The target is a bacterial VOC family protein: MQFNPYLTFPGTCRAAMTRYAEIFGGELEMLSTFGEGPIKDHVPKAAHELVMHVRLRVGDALLMASDDPSGQTGAARAVSVQVPFEDPGAARSAFDALAEGGSVEMPFAPTFWARGFGSCRDRFGIQWMINCD

The starting design is a 91-residue minibinder: MSEELRDELIDGAINALQEILEKGKAEDREDLAQKLKAAHNENFGDFELDISEDDLDFENKEKVRDIVDDLIDKIGPGRVFYLLQALLESN

In silico complex, binder last:
């Protein structure tokens, strides 16, 4: 059994997931938009660039997402995506990249339980915890 | 996103559901409800959509709009349209 996060964006899904693929060294899979296939004629052209579904794969890890421009896509306060690293340099680099244009809740630094830990909300509204034991 | 775009997406989902039936991708409303539940389970998990033949009463436009609106609230428009596209593309 594996818990896979499903992220929802107000229209920024492609931009966000593309950036996460760069930051974590992964690949986007199964990216489909509202402007593809037979459903494109059932939605307005303004929605055609929105993402119906996409997956980010990093090794065995999977992160899924879509755009939901019709509902609430505000910042989730009870949930963070936690990402463990073995290398503190890689962890710091990923943290700094995620925090760029966002806000830092806890600066990446050693703690009593970890060689590095930081938390931030990125520019797309997703909350992250970056950890290196 | 404006409420106008949401209303247009609801209308589009209803039209796609009717096209699935018109093109014979589902035999009737009961089959359509079952195929939606099966596609959701195959693509997203074991959680079962609460949708039935009675919900898909296209002569009652207010009822079917409420059902589609509720689906969009529960699983998002991306998942809804992903399932509709999968059914339209099915043999």
């Amino acid at each position: 059994m594996q818990f896979n996060p499903y992220l929802t964006f107000p229209g920024t899904c492609r931009a966000a997931m593309t950036r996460y693929a760069e930051i974590f060294g992964g690949e986007l899979e199964m990216l489909s938009t509202f402007g593809e296939g037979p459903i494109k004629d059932h939605v307005p052209k303004a929605a055609h660039e929105l993402v119906m579904h996409v997956r980010l794969r990093v090794g065995d890890a999977l992160l899924m997402a879509s755009d939901d421009p019709s509902g609430q896509t505000g910042a989730a306060r009870a949930v963070s995506v936690q990402v463990p690293f073995e290398d503190p340099g890689a962890a710091r680099s990923a943290f700094d990249a995620l925090a760029e244009g966002g806000s830092v809740e806890m600066p990446f630094a050693p703690t009593f339980w970890a060689r590095g830990f930081g938390s931030c909300r990125d520019r797309f509204g997703i909350q992250w915890m970056i950890n290196c034991d | 996103m404006s409420e106008e775009l949401r209303d247009e997406l609801i209308d589009g989902a209803i039209n796609a559901l009717q096209e699935i039936l018109e093109k014979g991708k589902a035999e009737d409303r009961e089959d359509l409800a079952q195929k939606l539940k099966a596609a959701h389970n195959e693509n997203f998990g074991d959680f079962e959509l609460d949708i039935s033949e009675d919900d898909l009463d296209f002569e009652n436009k207010e009822k079917v709009r409420d059902i589609v609106d509720d689906l969009i609230d529960k699983i998002g428009p991306g998942r809804v349209f992903y399932l509709l596209q999968a059914l339209l593309e099915s043999n």

The binder rests mainly on its first and fourth helices. They face a target surface built from loops (F34, V43, P44, M52, H53 and D68 to S70), helical residues (P38, I39, H42) and the strand residue Y6. All structures and outcomes here are computed predictions, with nothing measured. Mutations are always in the binder, and the residues they contact are the target's.

## Candidate 1

The mutations are G to Q at position 12, R to S at 79 and L to V at 88. G12 grazes H42, R79 lies against Y6, and L88 meets P38. The modelled interface deteriorates sharply. The binder has no reliable placement, so contacts cannot tell us which mutation is responsible.

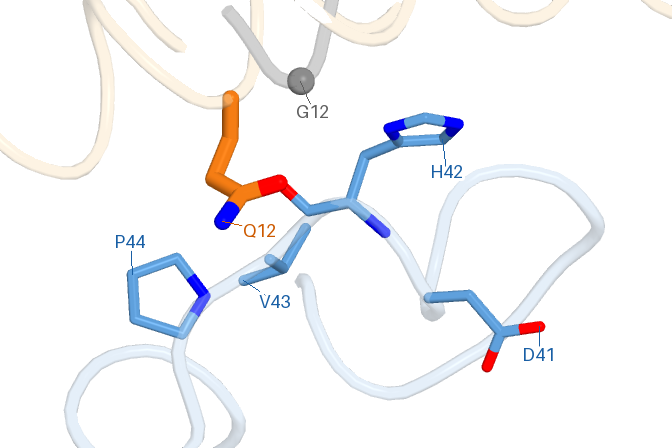
G12Q near target D41, H42, V43 and P44, with the old side chain gray, the new one orange and the target's residues blue. Only one of the repeated predictions is pictured each time, with dashes for its possible hydrogen bonds; some don't hold up in repeat predictions, and the text doesn't count them.

## Candidate 2

On the first helix, E to Y at position 8 alters a contact with P44, and A to G at 16 one with H42. Computed binding goes down. Y8 still meets P44, but G16 hardly reaches H42. Glycine removes a methyl group and favors helices less, either of which could matter.

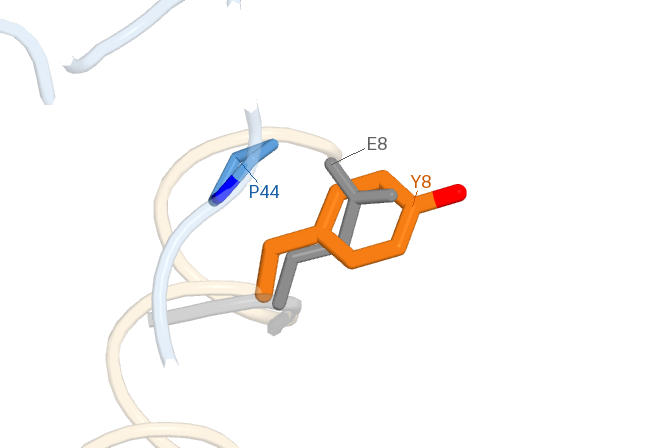
E8Y beside target P44.

## Candidate 3

L to F at position 9 replaces a residue touching V43, and P to Y at 77 replaces one touching D68. The pair comes out ahead in the prediction and becomes the current lead. F9 reaches F34, V43, P44, A47 and P69, a nonpolar patch that seems well suited to a large ring. Y77 adds P69 to its D68 contact, and the binder's Q85 gains a hydrogen bond to the I39 backbone.

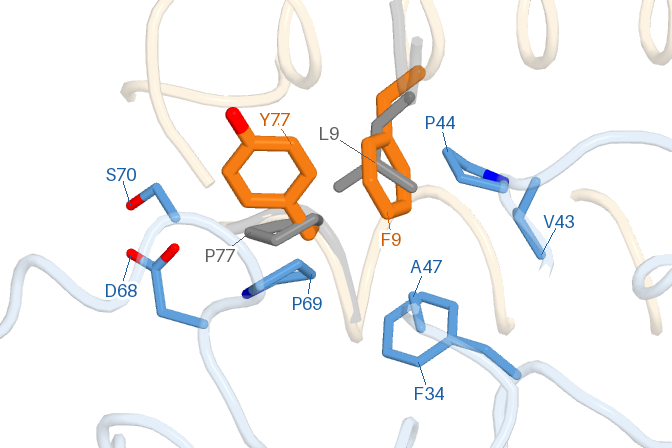
L9F and P77Y with target F34, V43, P44, A47, D68 and P69.

## Candidate 4

Next come A to E at position 13, which has no steady target contact, and E to A at 89, which touches P38. Computed binding drops steeply, and the model cannot settle on a pose. The added charge or the trimmed P38 contact could be at fault.

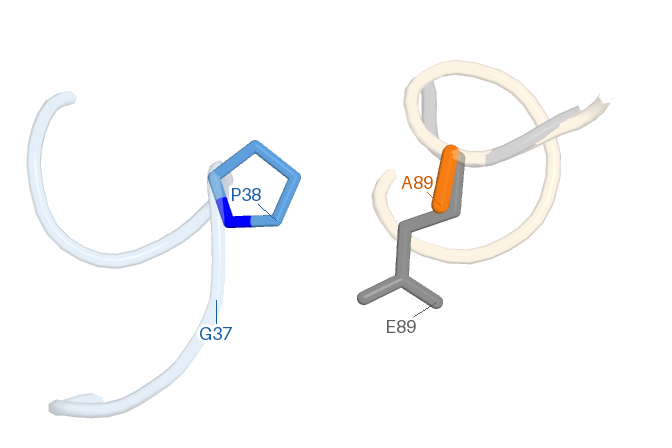
E89A, laid onto the earlier design's pose, near target G37 and P38.

## Candidate 5

F to L at position 9, in the nonpolar patch, is paired with R to G at 79, opposite Y6. This candidate falls far behind in the prediction. L9 loses F34 and A47, G79 makes no steady contact, and the binder's F44 leaves H53. Both a less filled patch and a missing arginine plausibly contribute.

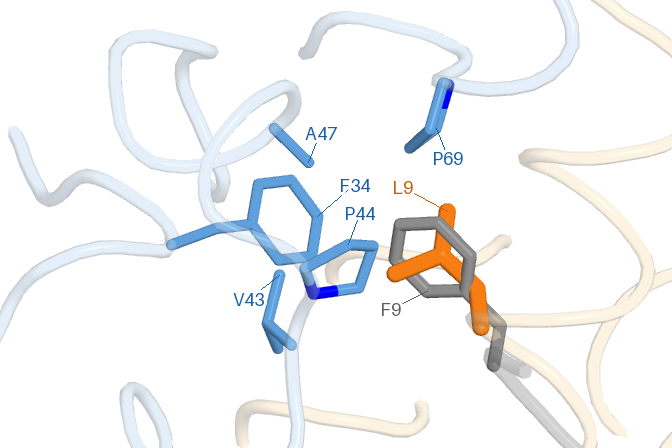
F9L with target F34, V43, P44, A47 and P69.

## Candidate 6

The fourth helix takes Y to S at position 77, which touches D68 and P69, and Y to M at 82, which touches M52 and H53. The modelled interface deteriorates. M82 keeps its partners, while S77 hydrogen-bonds to D68 but gives up P69. The new bond apparently cannot make up for two lost rings.

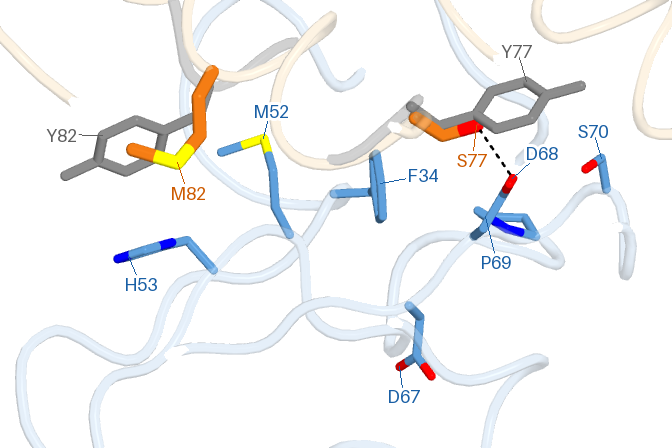
Y77S and Y82M near target M52, H53, D68 and P69.

## Candidate 7

M to S at position 1 changes a residue lying against S70, and Y to F at 82 changes the ring on M52 and H53. Computed binding goes up, and both mutations join the current lead. S1 has no steady contact, while F82 meets M30 and H53. Dropping the hydroxyl may suit this methionine-rich spot, though S1 could share the credit.

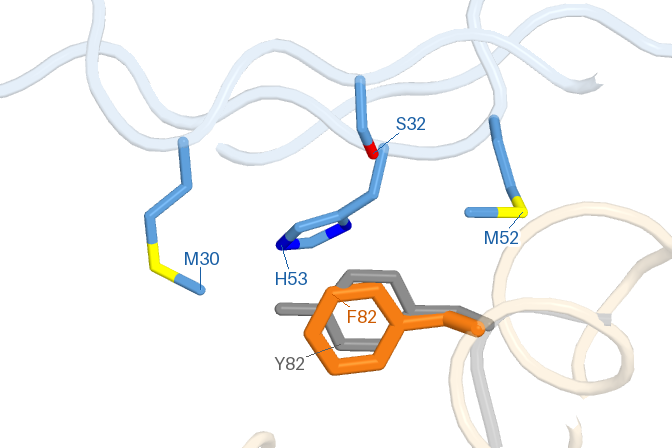
Y82F with target M30, S32, M52 and H53.

## Candidate 8

The mutations are A to F at position 16, beside H42, and F to Y at 44, on the second helix against H53 and M64. The modelled interface deteriorates badly. F16 spreads onto P38 and I39, whereas Y44 only brushes Y6 and H53. The bulk at 16 may push the binder out of its fit.

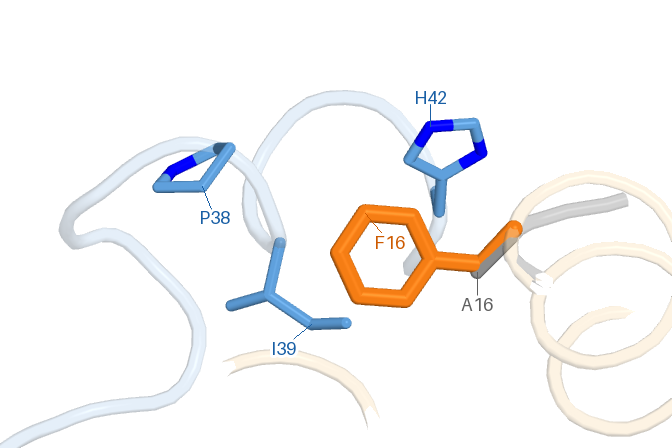
A16F with target P38, I39 and H42.

## Candidate 9

F to I at position 9 changes the ring in the nonpolar patch, and E to D at 89 shortens a side chain touching P38. The pair comes out behind in the prediction. D89 keeps its contact, but I9 holds only P44 and P69. Branched isoleucine probably lacks the reach for the rest.

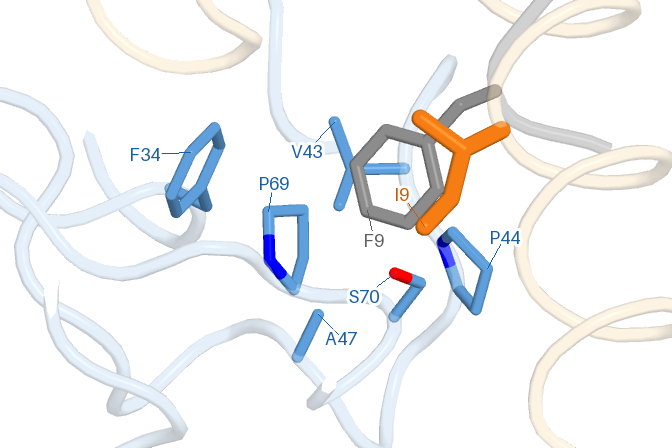
F9I with target F34, V43, P44, A47 and P69.

## Candidate 10

Here F to M at position 82 replaces the ring on M30 and H53, and L to D at 84 replaces a contact with I39. Computed binding goes down. M82 trades M30 for M52, D84 scarcely meets I39, and the binder's Q85 loses its hydrogen bond. A charge beside nonpolar I39 is a likely cost.

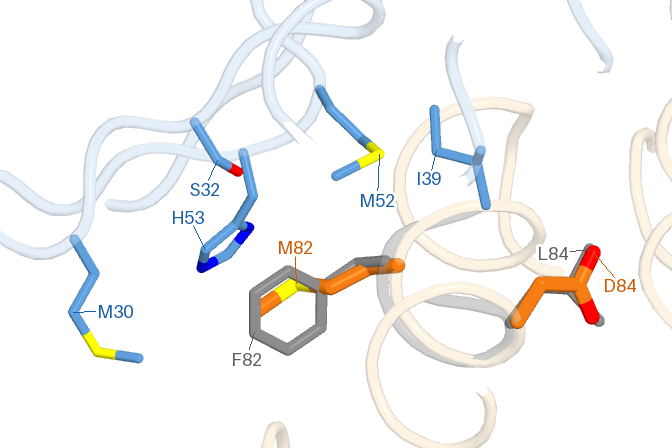
F82M and L84D near target M30, I39, M52 and H53.

## Candidate 11

The first helix takes S to A at position 2, L to I at 5 and N to S at 15. S2 skims S70 and Q72, L5 touches P44 and P69, and N15 grazes H42. The modelled interface improves, making this the current lead. A2 settles against Q72, and I5 against P69 and S70. S15 hydrogen-bonds to H42, as does the backbone of the binder's A16. A closer hold on that histidine may help, though no mutation is tested alone.

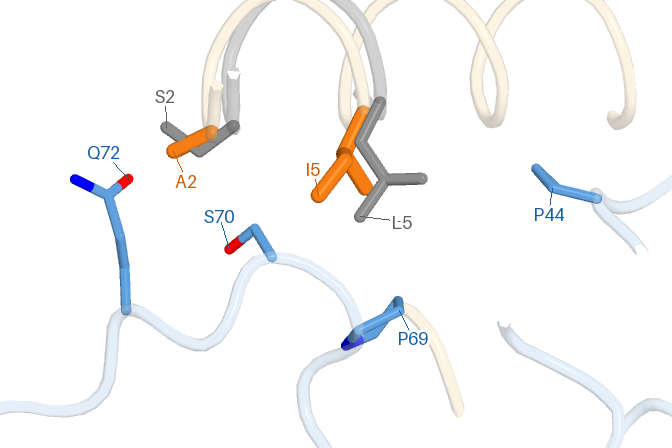
L5I and S2A with target P44, P69, S70 and Q72.

## Candidate 12

This candidate combines F to R at position 9, R to Q at 79 and F to Y at 81. F9 fills the nonpolar patch, R79 meets Y6, and F81 contacts F34, I39, V43 and M52. Computed binding plunges, and no dependable pose emerges. Polar groups entering nonpolar surroundings could explain it, as could losing R79.

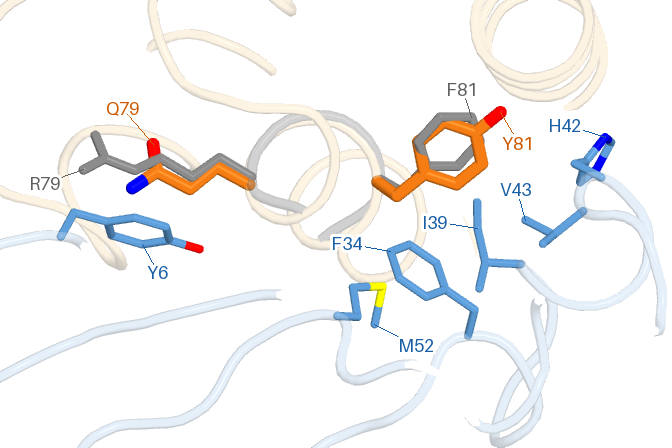
F81Y and R79Q near target Y6, F34, I39, V43 and M52.

## Candidate 13

I to T at position 5, against P69 and S70, comes with F to M at 9, in the nonpolar patch. The prediction is about level, so the current lead stays. T5 keeps both partners, and M9 keeps all but A47. Long, flexible methionine seems able to cover much the same surface as the ring.

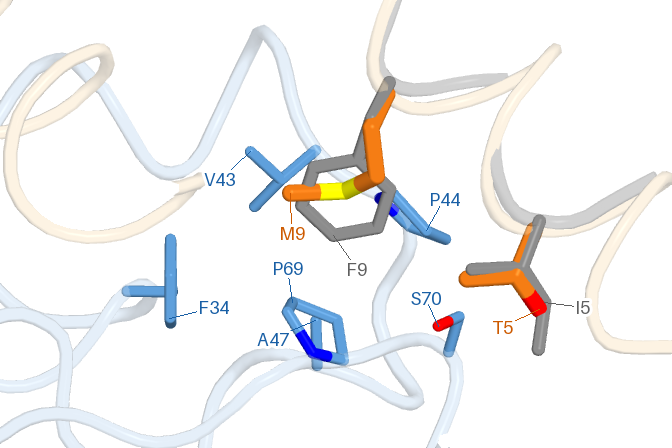
F9M and I5T with target F34, V43, P44, A47, P69 and S70.

## Candidate 14

The mutations are F to V at position 82, touching M30, M52 and H53, and Q to M at 85. Q85 lies along G37, P38, I39 and M52 and hydrogen-bonds to the I39 backbone. The modelled interface deteriorates. V82 retains only M52, and M85 only I39 and M52, without the bond. Reduced coverage is the likely reason.

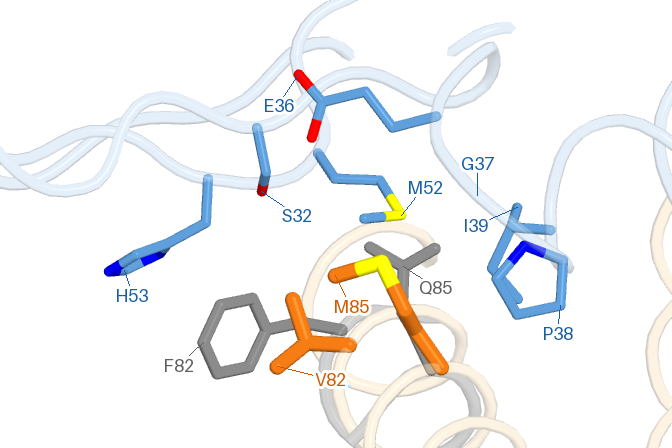
Q85M and F82V near target G37, P38, I39, M52 and H53.

## Candidate 15

F to N at position 9 alters the nonpolar patch contact, while Y to I at 77 replaces the ring on D68 and P69. The result comes out behind in the prediction. I77 keeps both partners, but N9 just skims P69. A short polar side chain appears to leave the patch unfilled.

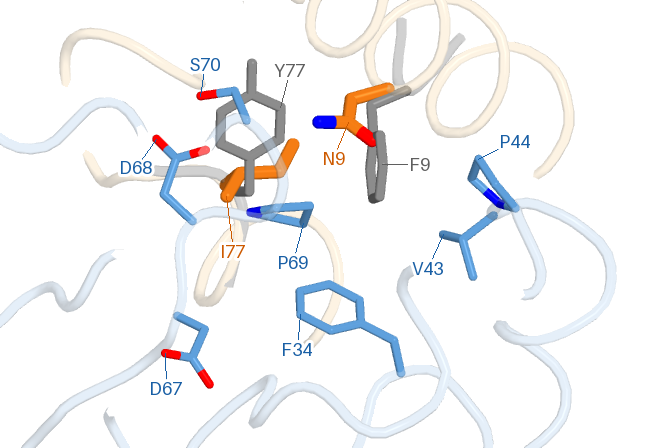
F9N and Y77I with target F34, V43, P44, D68 and P69.

## Candidate 16

E to A at position 8, against P44, is paired with Y to Q at 77, against D68 and P69. Computed binding goes down. A8 still meets P44, but Q77 loses P69, as serine did. Tyrosine's flat face may suit proline better.

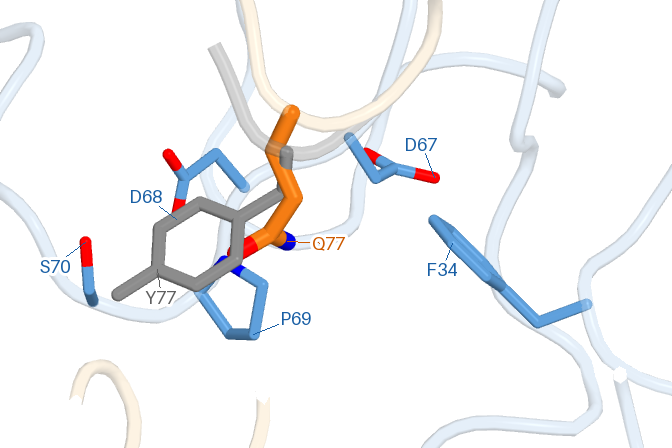
Y77Q near target D68, P69 and S70.

## Candidate 17

S to V at position 15 changes a hydrogen-bond partner of H42, and R to Y at 79 changes the Y6 contact. The modelled interface deteriorates severely. H42 loses its bonds to binder positions 15 and 16, and Y79 only grazes Y6 and M52. Every candidate lacking R79 has fared far worse, hinting that arginine suits the Y6 ring, although other mutations always came along.

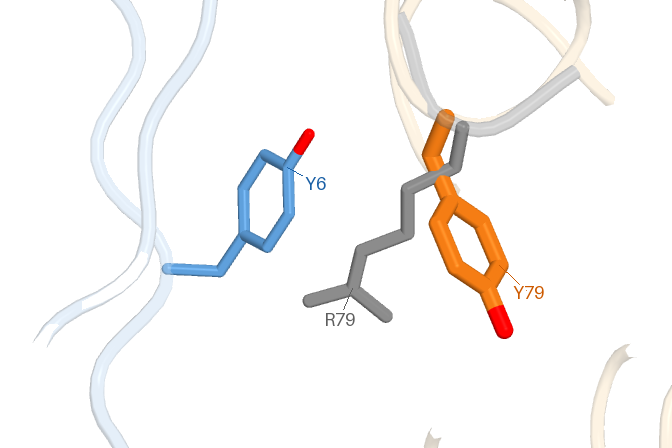
R79Y beside target Y6.

## Candidate 18

The mutations are F to Y at position 44, touching H53, and Q to F at 85, which lies along G37 to I39 and bonds to the I39 backbone. Computed binding is essentially unchanged, and the current lead stays. Y44 hydrogen-bonds to H53 and touches M64. F85 covers E36, P38, I39 and M52, perhaps offsetting its lost bond. Tolerance of Y44 here casts more suspicion on F16 in candidate 8.

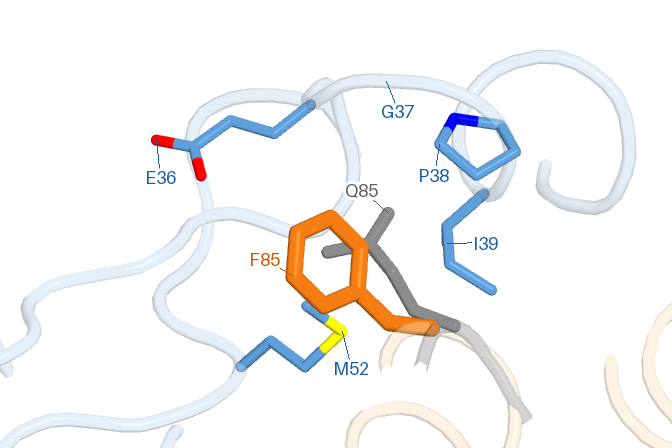
Q85F with target E36, G37, P38, I39 and M52.

## Candidate 19

G to Y at position 78 replaces a residue just within reach of F34, M52 and S66, and E to V at 89 alters the P38 contact. The pair comes out behind in the prediction. V89 keeps P38, and Y78 meets Y6, M52 and H53. Those same residues lose contact with the binder's R79, F81 and F44, respectively, so the ring seems to crowd out its neighbors.

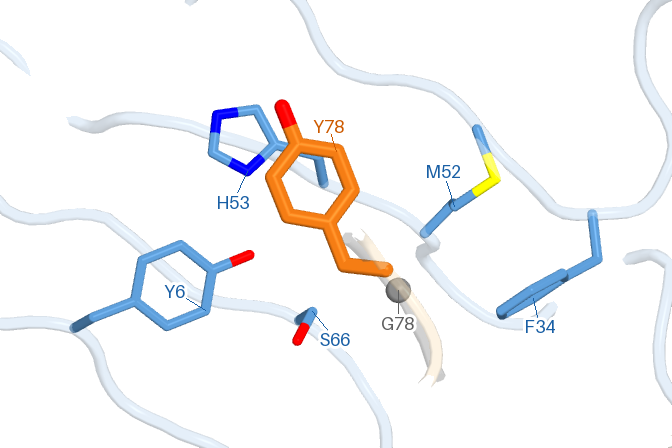
G78Y with target Y6, F34, M52, H53 and S66.

## What the target wants

The best design is candidate 11: SAEEIRDEFIDGAISALQEILEKGKAEDREDLAQKLKAAHNENFGDFELDISEDDLDFENKEKVRDIVDDLIDKIGYGRVFFLLQALLESN

It carries M1S, S2A, L5I, L9F, N15S, P77Y and Y82F. Its interface is confidently modelled, and it comes out far ahead of the start in the prediction.

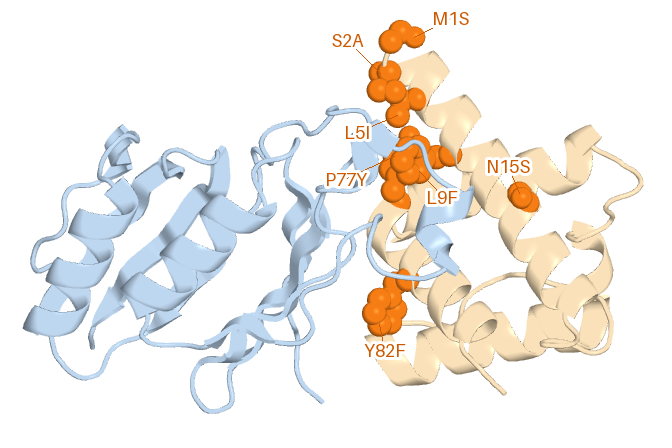
The final complex, with the target pale blue, the binder pale orange and side chains that differ from the start as orange spheres.

Because mutations came in groups, each preference is an inference. On the binder's first helix, the predictions favor a large nonpolar side chain at 9, phenylalanine or methionine, across the target's F34, V43, P44 and P69. Beside the target's H42, they favor a small hydrogen-bonding residue at 15 and alanine at 16.

On the fourth helix, they favor tyrosine at 77 against D68 and P69, arginine at 79 against Y6, and phenylalanine at 82 by M30, M52 and H53. The binder's F81 sits in nonpolar surroundings and appears worth keeping, as does E89 by the target's P38. Position 85 accepts glutamine or, alongside Y44, phenylalanine.

The predictions disfavor polar or shorter side chains at 9, charge at 84, bulky rings at 16 and 78, and replacing R79.